Designing a minibinder for a MarR family transcriptional regulator

The target is a DNA-binding MarR family regulator from Actinomycetota, or possibly one domain of it: MTVLRDEGLTVEELTVWRMLRRAQVRITRHLEAELLVAHDLPLASYEVLLQLAESPGRRLRMNDLAGRVLLSRSGLTRLIDRLQRDGLVAREACADDARGLFAVLTEAGETRLAEATPTYLRGIRAQFLDVLNAGEIGQIRAMLGRLDLTGAP

The starting binder has 66 residues: MKELEYFAYFLAGLLKYGYFEAAEIFLRYERKKSEEEFKELKRKLIRIVKKELPDNKEAFEFLEKQ

In silico complex, binder last:
Amino acid sequence: MTVLRDEGLTVEELTVWRMLRRAQVRITRHLEAELLVAHDLPLASYEVLLQLAESPGRRLRMNDLAGRVLLSRSGLTRLIDRLQRDGLVAREACADDARGLFAVLTEAGETRLAEATPTYLRGIRAQFLDVLNAGEIGQIRAMLGRLDLTGAP
Amino acid sequence: MKELEYFAYFLAGLLKYGYFEAAEIFLRYERKKSEEEFKELKRKLIRIVKKELPDNKEAFEFLEKQ
């Protein structure tokens, strides 16, 4: 075991960290490639549609949505502009807040989400879950559960 | 779709966490696409809910409406 000169990270600890970073990038790239090929839908767009569908009234305030999809507010605004242009999302004013906007899932957005979800699920299973057994999945859930992965879940 | 089992588990997960509006979107879409596949999907979903969520009354109430 080799201790790093600055704070005592072992070589094994650093390796695990690098593997985690590479795994996330590779899995994300694969999911996006599959969604683009089959549905002409970027991964971030799919995730916005799913977050809206999971929310009461199929809507979220823009700030809440930004937190859920881990985008800056400006990044989300550009994404919502594209989704609105494609007819998949609409903007609506908040009834009790003149400065607030909801992003709202349209009927076309619902259809696009439903069409794309089997591709998304196959990708997660093929690229991540199929290389793990049930015990390993449980261990990963427990380990990740100890991290404060949110500002917002 | 060939992977109805995986889809049924995904839907059961939505019901477990109370995402009933999302589950309705997917079930409605599948019904429009094929009534026969919808019936098979619903049968699988009910079986999974009985096995995995036996005490979740809201999930059963949702399924009765479908």
């Amino acid at each position: 075991m080799t201790v790093l000169r600055d704070e005592g990270l072992t070589v094994e600890e650093l390796t695990v960290w690098r593997m985690l970073r590479r795994a996330q990038v590779r899995i994300t790239r694969h999911l996006e490639a599959e969604l683009l090929v089959a549905h002409d839908l970027p991964l971030a767009s799919y995730e916005v549609l799913l977050q809206l569908a999971e929310s009461p009234g199929r809507r979220l305030r823009m700030n809440d949505l930004a937190g859920r999809v881990l985008l800056s507010r400006s990044g989300l605004t550009r994404l919502i502009d594209r989704l609105q242009r494609d007819g998949l999302v609409a903007r609506e004013a908040c009834a009790d807040d003149a400065r607030g906007l909801f992003a709202v899932l349209t009927e076309a957005g619902e259809t696009r989400l439903a069409e794309a979800t089997p591709t998304y699920l196959r990708g997660i299973r093929a690229q991540f879950l199929d290389v793990l057994n049930a015990g390993e999945i449980g261990q990963i859930r427990a380990m990740l559960g100890r991290l404060d992965l949110t500002g917002a879940p | 779709m060939k992977e109805l089992e995986y889809f049924a588990y995904f839907l059961a997960g939505l019901l477990k966490y109370g995402y009933f509006e999302a589950a309705e979107i997917f079930l409605r879409y599948e019904r429009k696409k094929s009534e026969e596949e919808f019936k098979e999907l619903k049968r699988k979903l009910i079986r999974i809910v009985k096995k995995e969520l036996p005490d979740n009354k809201e999930a059963f109430e949702f399924l009765e409406k479908q």

The site spans target residues Ala53 to Arg58, where a helix runs into a loop, and a helical stretch from Glu110 to Arg125. The binder meets it with its first two helices and the loop between them. All structures and outcomes here are computed rather than measured, with binding predicted from a model's rating of the interface. Each mutant carries replacements in the binder and is compared with the baseline, the best design so far.

Problem: How do A22W and Y29V, both in the second helix, affect the starting design?

Solution: Predicted binding is far weaker, with no reliable placement on the target. Binder Ala22 originally sits against target Ala53 and Glu54, and binder Tyr29 covers target Thr111, Ala114 and Glu115. Tryptophan may crowd the first spot, or valine may leave the second bare.

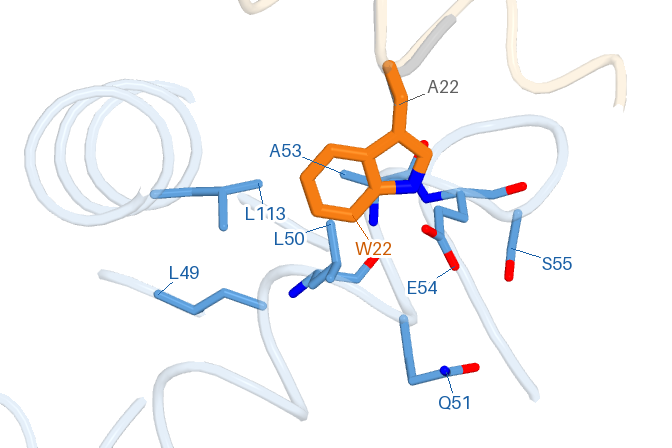
A22W is overlaid on the baseline pose, with the old side chain gray, the new one orange and target residues, including Ala53 and Glu54, blue. The close-ups each come from a single predicted structure, whose polar contacts are dashed; some don't hold up in repeat predictions, and the text doesn't count them.

Problem: What follows from I25L and F26H, neighbors in the second helix?

Solution: The mutant scores far below the baseline, and its position becomes uncertain. Binder Ile25 normally touches target Ala53, Arg58 and Glu110, while binder Phe26 rests on target Leu113, Ala114 and Thr117. Leucine branches differently and histidine is more polar, so either could spoil the fit.

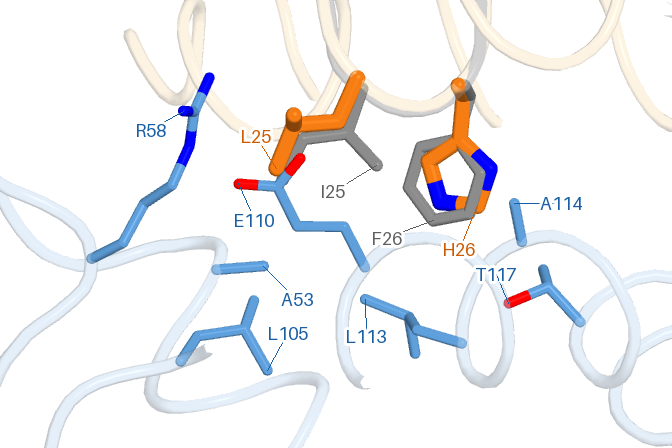
I25L and F26H are overlaid near target Ala53, Arg58, Leu113 and Ala114.

Problem: How does F7L, in the first helix, fare alongside I25A and F26W?

Solution: The combination is expected to hurt greatly, and no dependable complex emerges. Binder Phe7 only grazes target Thr117 and Leu121, so lost packing at binder position 25 or added bulk at 26 seems a likelier cause.

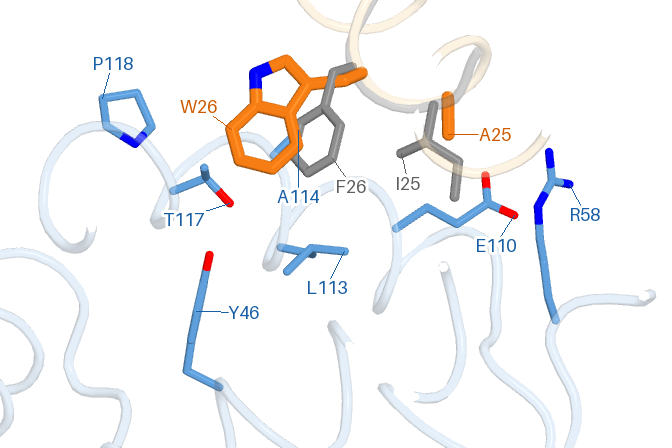
I25A and F26W are overlaid near target Arg58, Glu110, Leu113 and Thr117.

Problem: What happens with F10A in the first helix plus E24D and R28H in the second?

Solution: This mutant underperforms badly in silico, without a clear binding mode. Alanine removes the binder ring that lies on target Thr117 and Leu121. The other replacements may disturb salt bridges from binder Glu24 to target Arg58 and from binder Arg28 to target Glu110. Their effects cannot be separated.

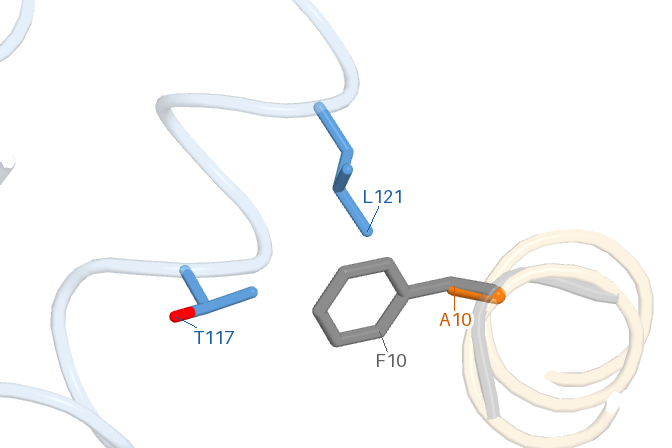
F10A is overlaid beside target Thr117 and Leu121.

Problem: What does Y19H do in the loop between these helices?

Solution: It is predicted to strengthen binding and enters the baseline. Binder Tyr19 leans on target Glu54; histidine keeps that contact and adds a hydrogen bond to the same residue's backbone. Binder Leu14 now touches target Glu54 too, although binder Glu24 loses its salt bridge to target Arg58. The smaller ring, with a nitrogen able to donate a hydrogen bond, plausibly suits the end of this target helix.

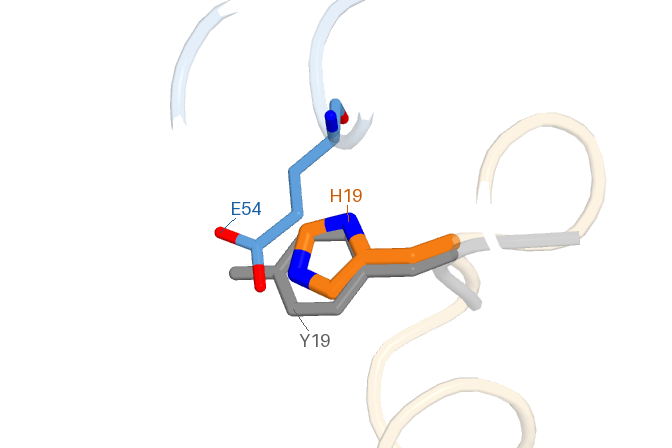
Y19H is shown beside target Glu54.

Problem: What comes of K2R and F7L in the first helix, with I48V in the third?

Solution: The mutant scores above the baseline, so all three carry forward. Binder positions 2 and 48 have no lasting target contact before or after, and Leu7, like Phe7, only brushes target Thr117 and Leu121. Binder Tyr6 gains contact with target Leu121, perhaps through a small helix adjustment, but the contacts do not reveal which replacement matters.

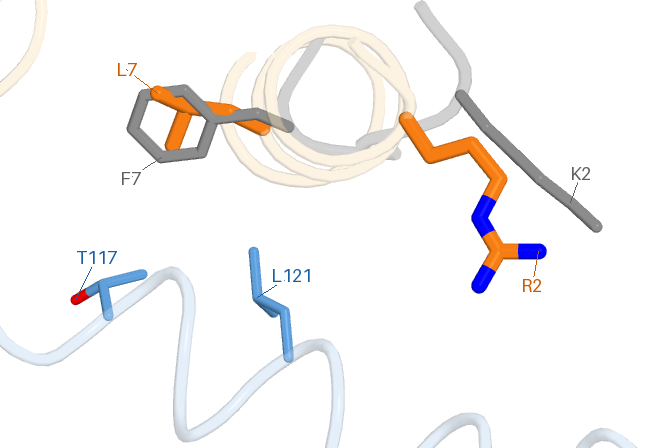
F7L and K2R are shown with target Thr117 and Leu121.

Problem: How does F10Q fare alone?

Solution: Predicted binding is much weaker, and the model cannot place the binder with confidence. Glutamine puts a flexible, polar amide where a flat, nonpolar ring meets target Thr117 and Leu121, probably a poor exchange against their methyl groups.

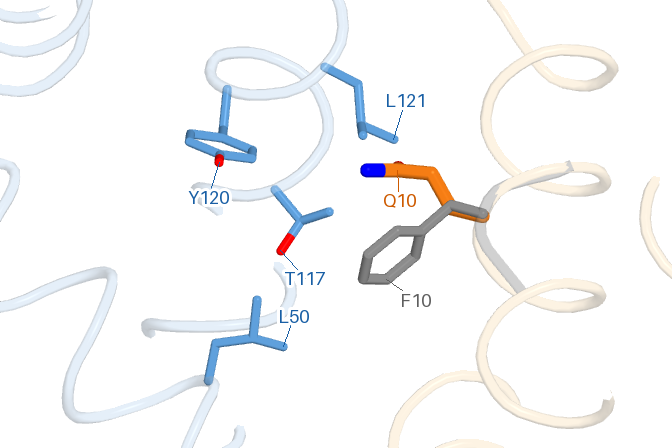
F10Q is overlaid near target Leu50, Thr117, Tyr120 and Leu121.

Problem: What about F10Y at the same position?

Solution: It scores below the baseline. Tyrosine preserves the packing against target Thr117 and Leu121 and adds a hydrogen bond to target Glu54. That bond may not repay the cost of taking the hydroxyl out of water: an extra contact need not mean a better design.

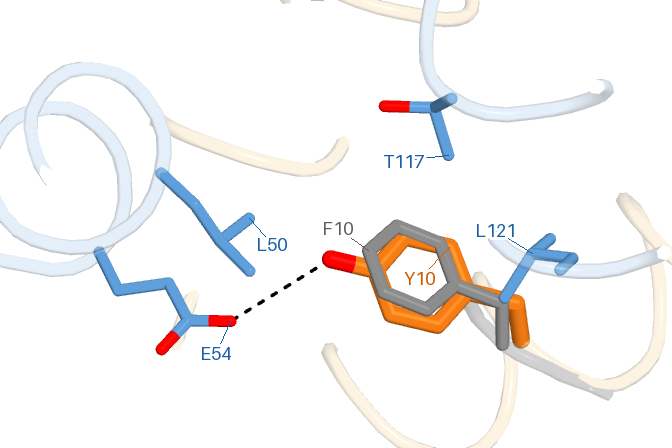
F10Y is shown among target Leu50, Glu54, Thr117 and Leu121.

Problem: What is the effect of I25N in the second helix?

Solution: It is predicted to weaken binding sharply, leaving the pose in doubt. Binder Ile25 lies against target Ala53, Arg58 and Glu110. Although the latter two are charged, their side chains have nonpolar stems, which isoleucine probably covers better than polar asparagine can.

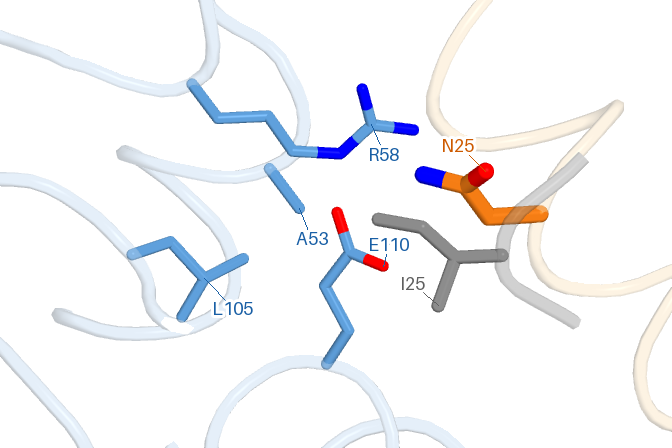
I25N is shown with target Ala53, Arg58, Leu105 and Glu110.

Problem: Farther along that helix, what do R28I and Y29W do together?

Solution: The pair underperforms by a wide margin in silico and yields no trustworthy arrangement. Isoleucine cannot keep binder Arg28's salt bridge to target Glu110, and tryptophan may fit poorly where tyrosine meets target Thr111, Ala114 and Glu115. Either could be responsible.

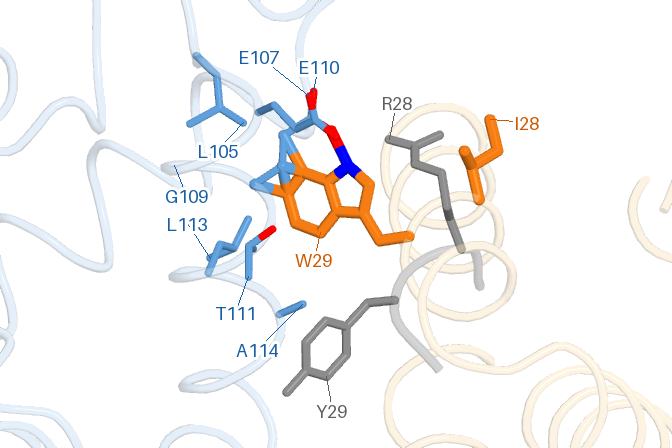
R28I and Y29W are shown near target Glu107, Glu110, Thr111 and Ala114.

Problem: How does a mutant with L14T, A22I and F26W compare?

Solution: It scores far below the baseline, with no settled placement. Binder Leu14 and Ala22 both touch target Glu54 beforehand; threonine shortens one side chain while isoleucine enlarges the other. Tryptophan also needs more room against target Leu113, Ala114 and Thr117, so gaps and crowding are both possible.

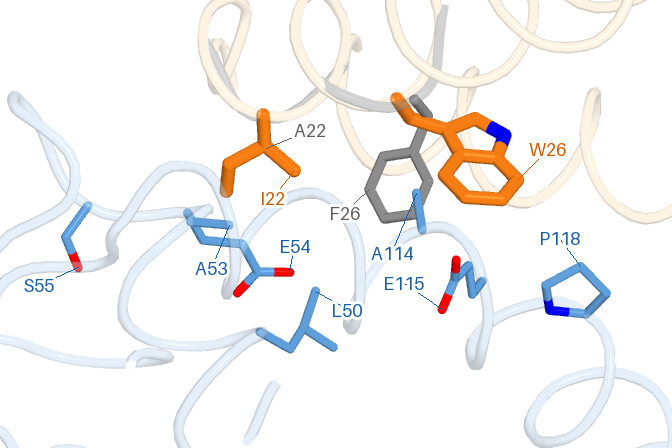
A22I and F26W are overlaid near target Ala53, Glu54 and Ala114.

Problem: Back in the first helix, what does F10L do?

Solution: It is expected to hurt severely, and the modelled complex is unreliable. Leucine is nonpolar like phenylalanine, so hydrophobicity alone seems insufficient against target Thr117 and Leu121. The ring's reach and flat shape probably matter.

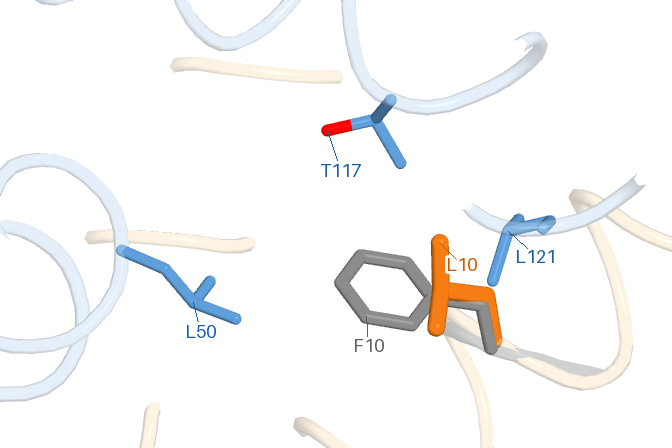
F10L is overlaid near target Leu50, Thr117 and Leu121.

Problem: And how does F10M fare?

Solution: Predicted binding is again far weaker. Methionine still touches target Thr117 and Leu121, so the contacts alone do not explain the drop. A thin, flexible chain may fill the space less well than a rigid ring.

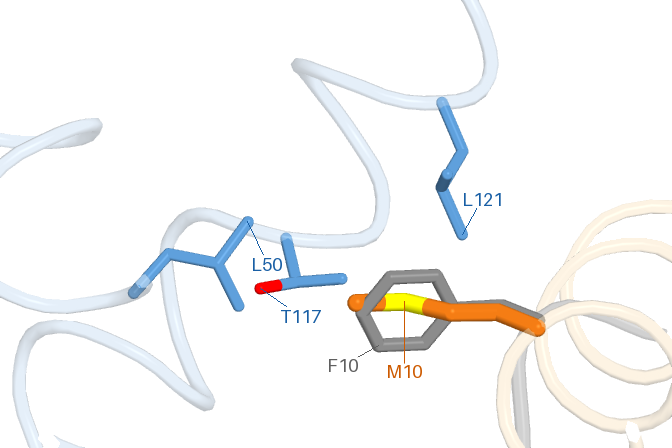
F10M is shown with target Leu50, Thr117 and Leu121.

Problem: What results from F26S in the second helix?

Solution: The mutant scores far below the baseline and lacks a convincing pose. Small, polar serine probably leaves target Leu113, Ala114 and Thr117 uncovered. Because this replacement comes alone, it shows that the prediction depends on binder position 26 itself.

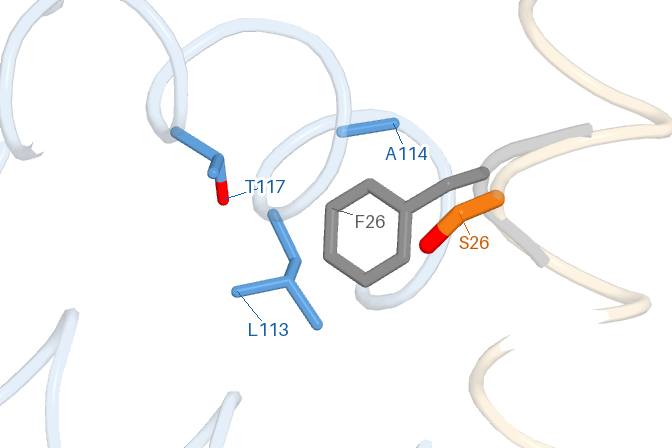
F26S is overlaid beside target Leu113, Ala114 and Thr117.

Problem: What happens when that helix takes E21D, A22L and F26W?

Solution: The set is predicted to weaken binding greatly, and the binder's location is unresolved. Shorter aspartate might lose binder Glu21's hydrogen bond to the backbone of target Gly57, while the other replacements add bulk at packed positions. Every mutant enlarging binder Ala22 or Phe26 fares poorly, but none isolates those changes.

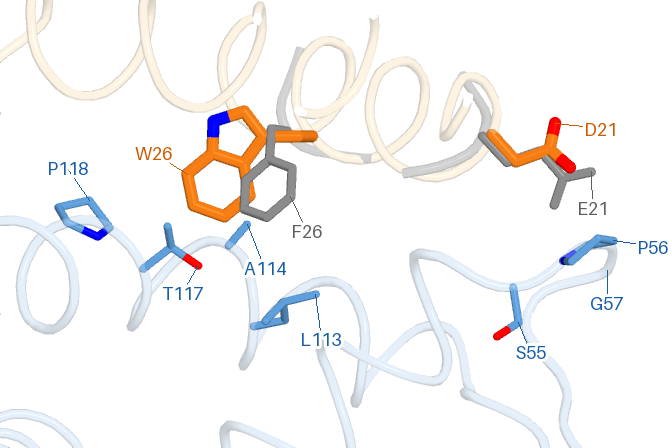
E21D and F26W are overlaid near target Gly57, Leu113, Ala114 and Thr117.

Problem: How does Y29T perform on its own?

Solution: It underperforms heavily in silico, with no credible placement. Threonine retains a hydroxyl but probably cannot span target Thr111, Ala114 and Glu115 as the tyrosine ring does. The earlier mutant containing Y29V fits this reading.

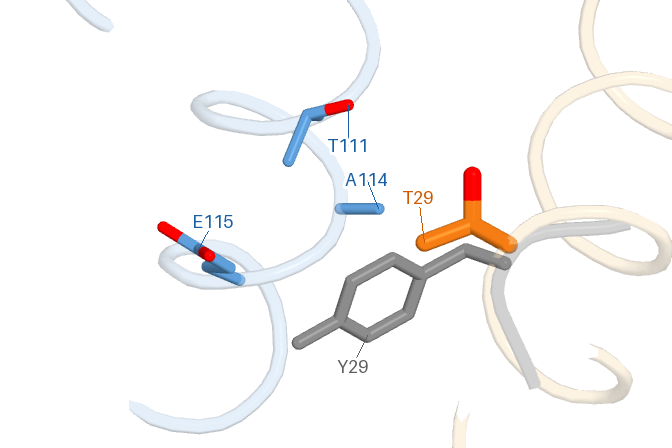
Y29T is overlaid beside target Thr111, Ala114 and Glu115.

Problem: What do E3M in the first helix, H19Q in the loop and E21R in the second helix do together?

Solution: Predicted binding is weaker. Binder Met3 touches target Pro118 and Arg122 but lacks glutamate's salt bridge to that arginine. Binder Arg21 loses the hydrogen bond to the backbone of target Gly57, and binder Ala22 loses touch with target Ala53. Binder Gln19 retains histidine's contacts with target Glu54, so the losses elsewhere are the likelier explanation.

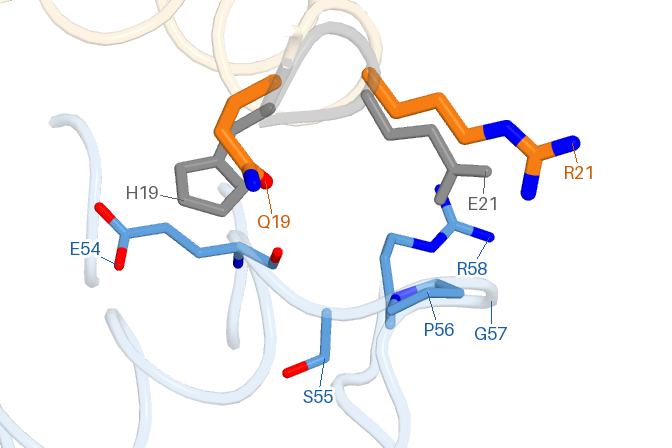
H19Q and E21R are shown with target Glu54 through Arg58.

Problem: What is the result of combining F10M with H19F?

Solution: The pair scores far below the baseline, and its binding mode is unclear. Phenylalanine's side chain cannot make binder His19's hydrogen bond to the backbone of target Glu54. However, F10M alone already causes a large predicted loss, so the share due to H19F is unknown.

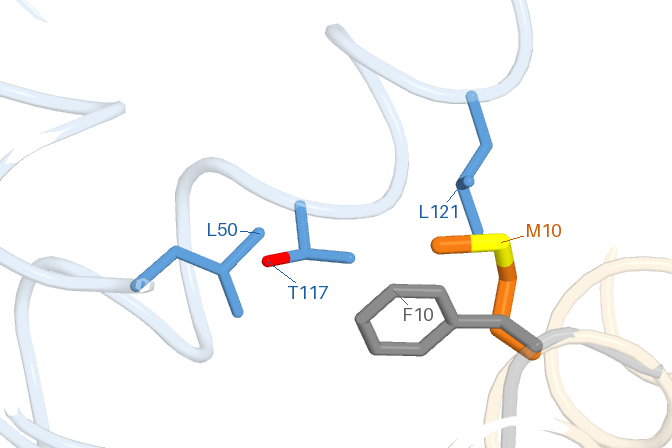
F10M is overlaid near target Leu50, Thr117 and Leu121.

Problem: How do E3D and Y6D, early in the first helix, fare?

Solution: This mutant outperforms the baseline in silico, and both replacements are kept. Binder Asp3 gives up glutamate's contact with target Pro118 but rests against target Arg122 and keeps that salt bridge. Binder Tyr6 touches target Leu121, Arg122 and Arg125; aspartate in its place loses the Arg122 contact, retains the others and adds a salt bridge to Arg125. Matching these arginines with negative charges plausibly helps, though neither replacement is tested alone.

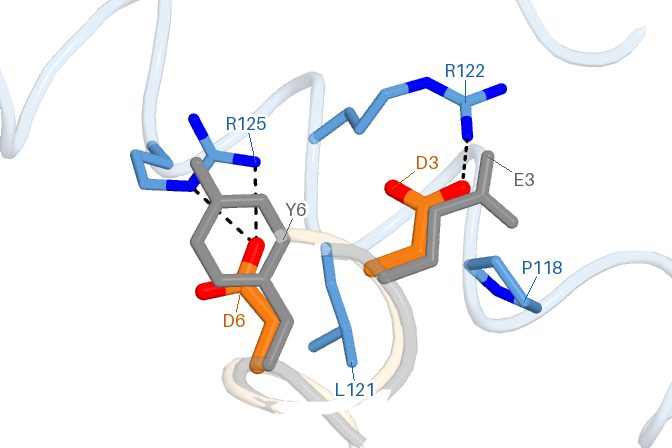
E3D and Y6D are shown with target Pro118, Leu121, Arg122 and Arg125.

This last mutant is the best design overall and scores far above the start. It carries K2R, E3D, Y6D, F7L, Y19H and I48V, and its interface is modelled with confidence.

Its sequence is: MRDLEDLAYFLAGLLKYGHFEAAEIFLRYERKKSEEEFKELKRKLIRVVKKELPDNKEAFEFLEKQ

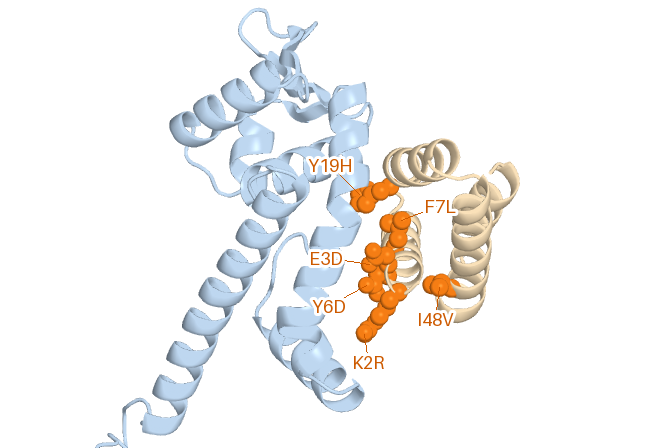
The final complex shows the target in pale blue, the binder in pale orange and the side chains that differ from the start as orange spheres.

Against this target, the predictions favor a closely fitted, largely nonpolar center. Binder Phe10 belongs against target Thr117 and Leu121, where it outscores every alternative tried and tyrosine costs least. Binder Ile25 supplies a branched nonpolar side chain beside target Ala53, and binder Phe26 and Tyr29 lay aromatic rings around target Ala114. Shrinking these residues or giving them short polar side chains is best avoided. Extra bulk at binder Ala22 or Phe26 also looks risky, although that evidence comes only from combined replacements.

Around this center, the predictions favor well-placed polar groups: a hydrogen bond donor such as binder His19 for the backbone of target Glu54, and acidic residues at binder positions 3 and 6 for target Arg122 and Arg125. Binder Glu21, bonded to the backbone of target Gly57, and binder Arg28, paired with target Glu110, seem worth keeping, though neither is changed alone. In the final model, binder Arg2 also pairs with target Asp130, despite lying near the like charge of target Arg125. The predicted gains all come from mutants that leave the central side chains intact.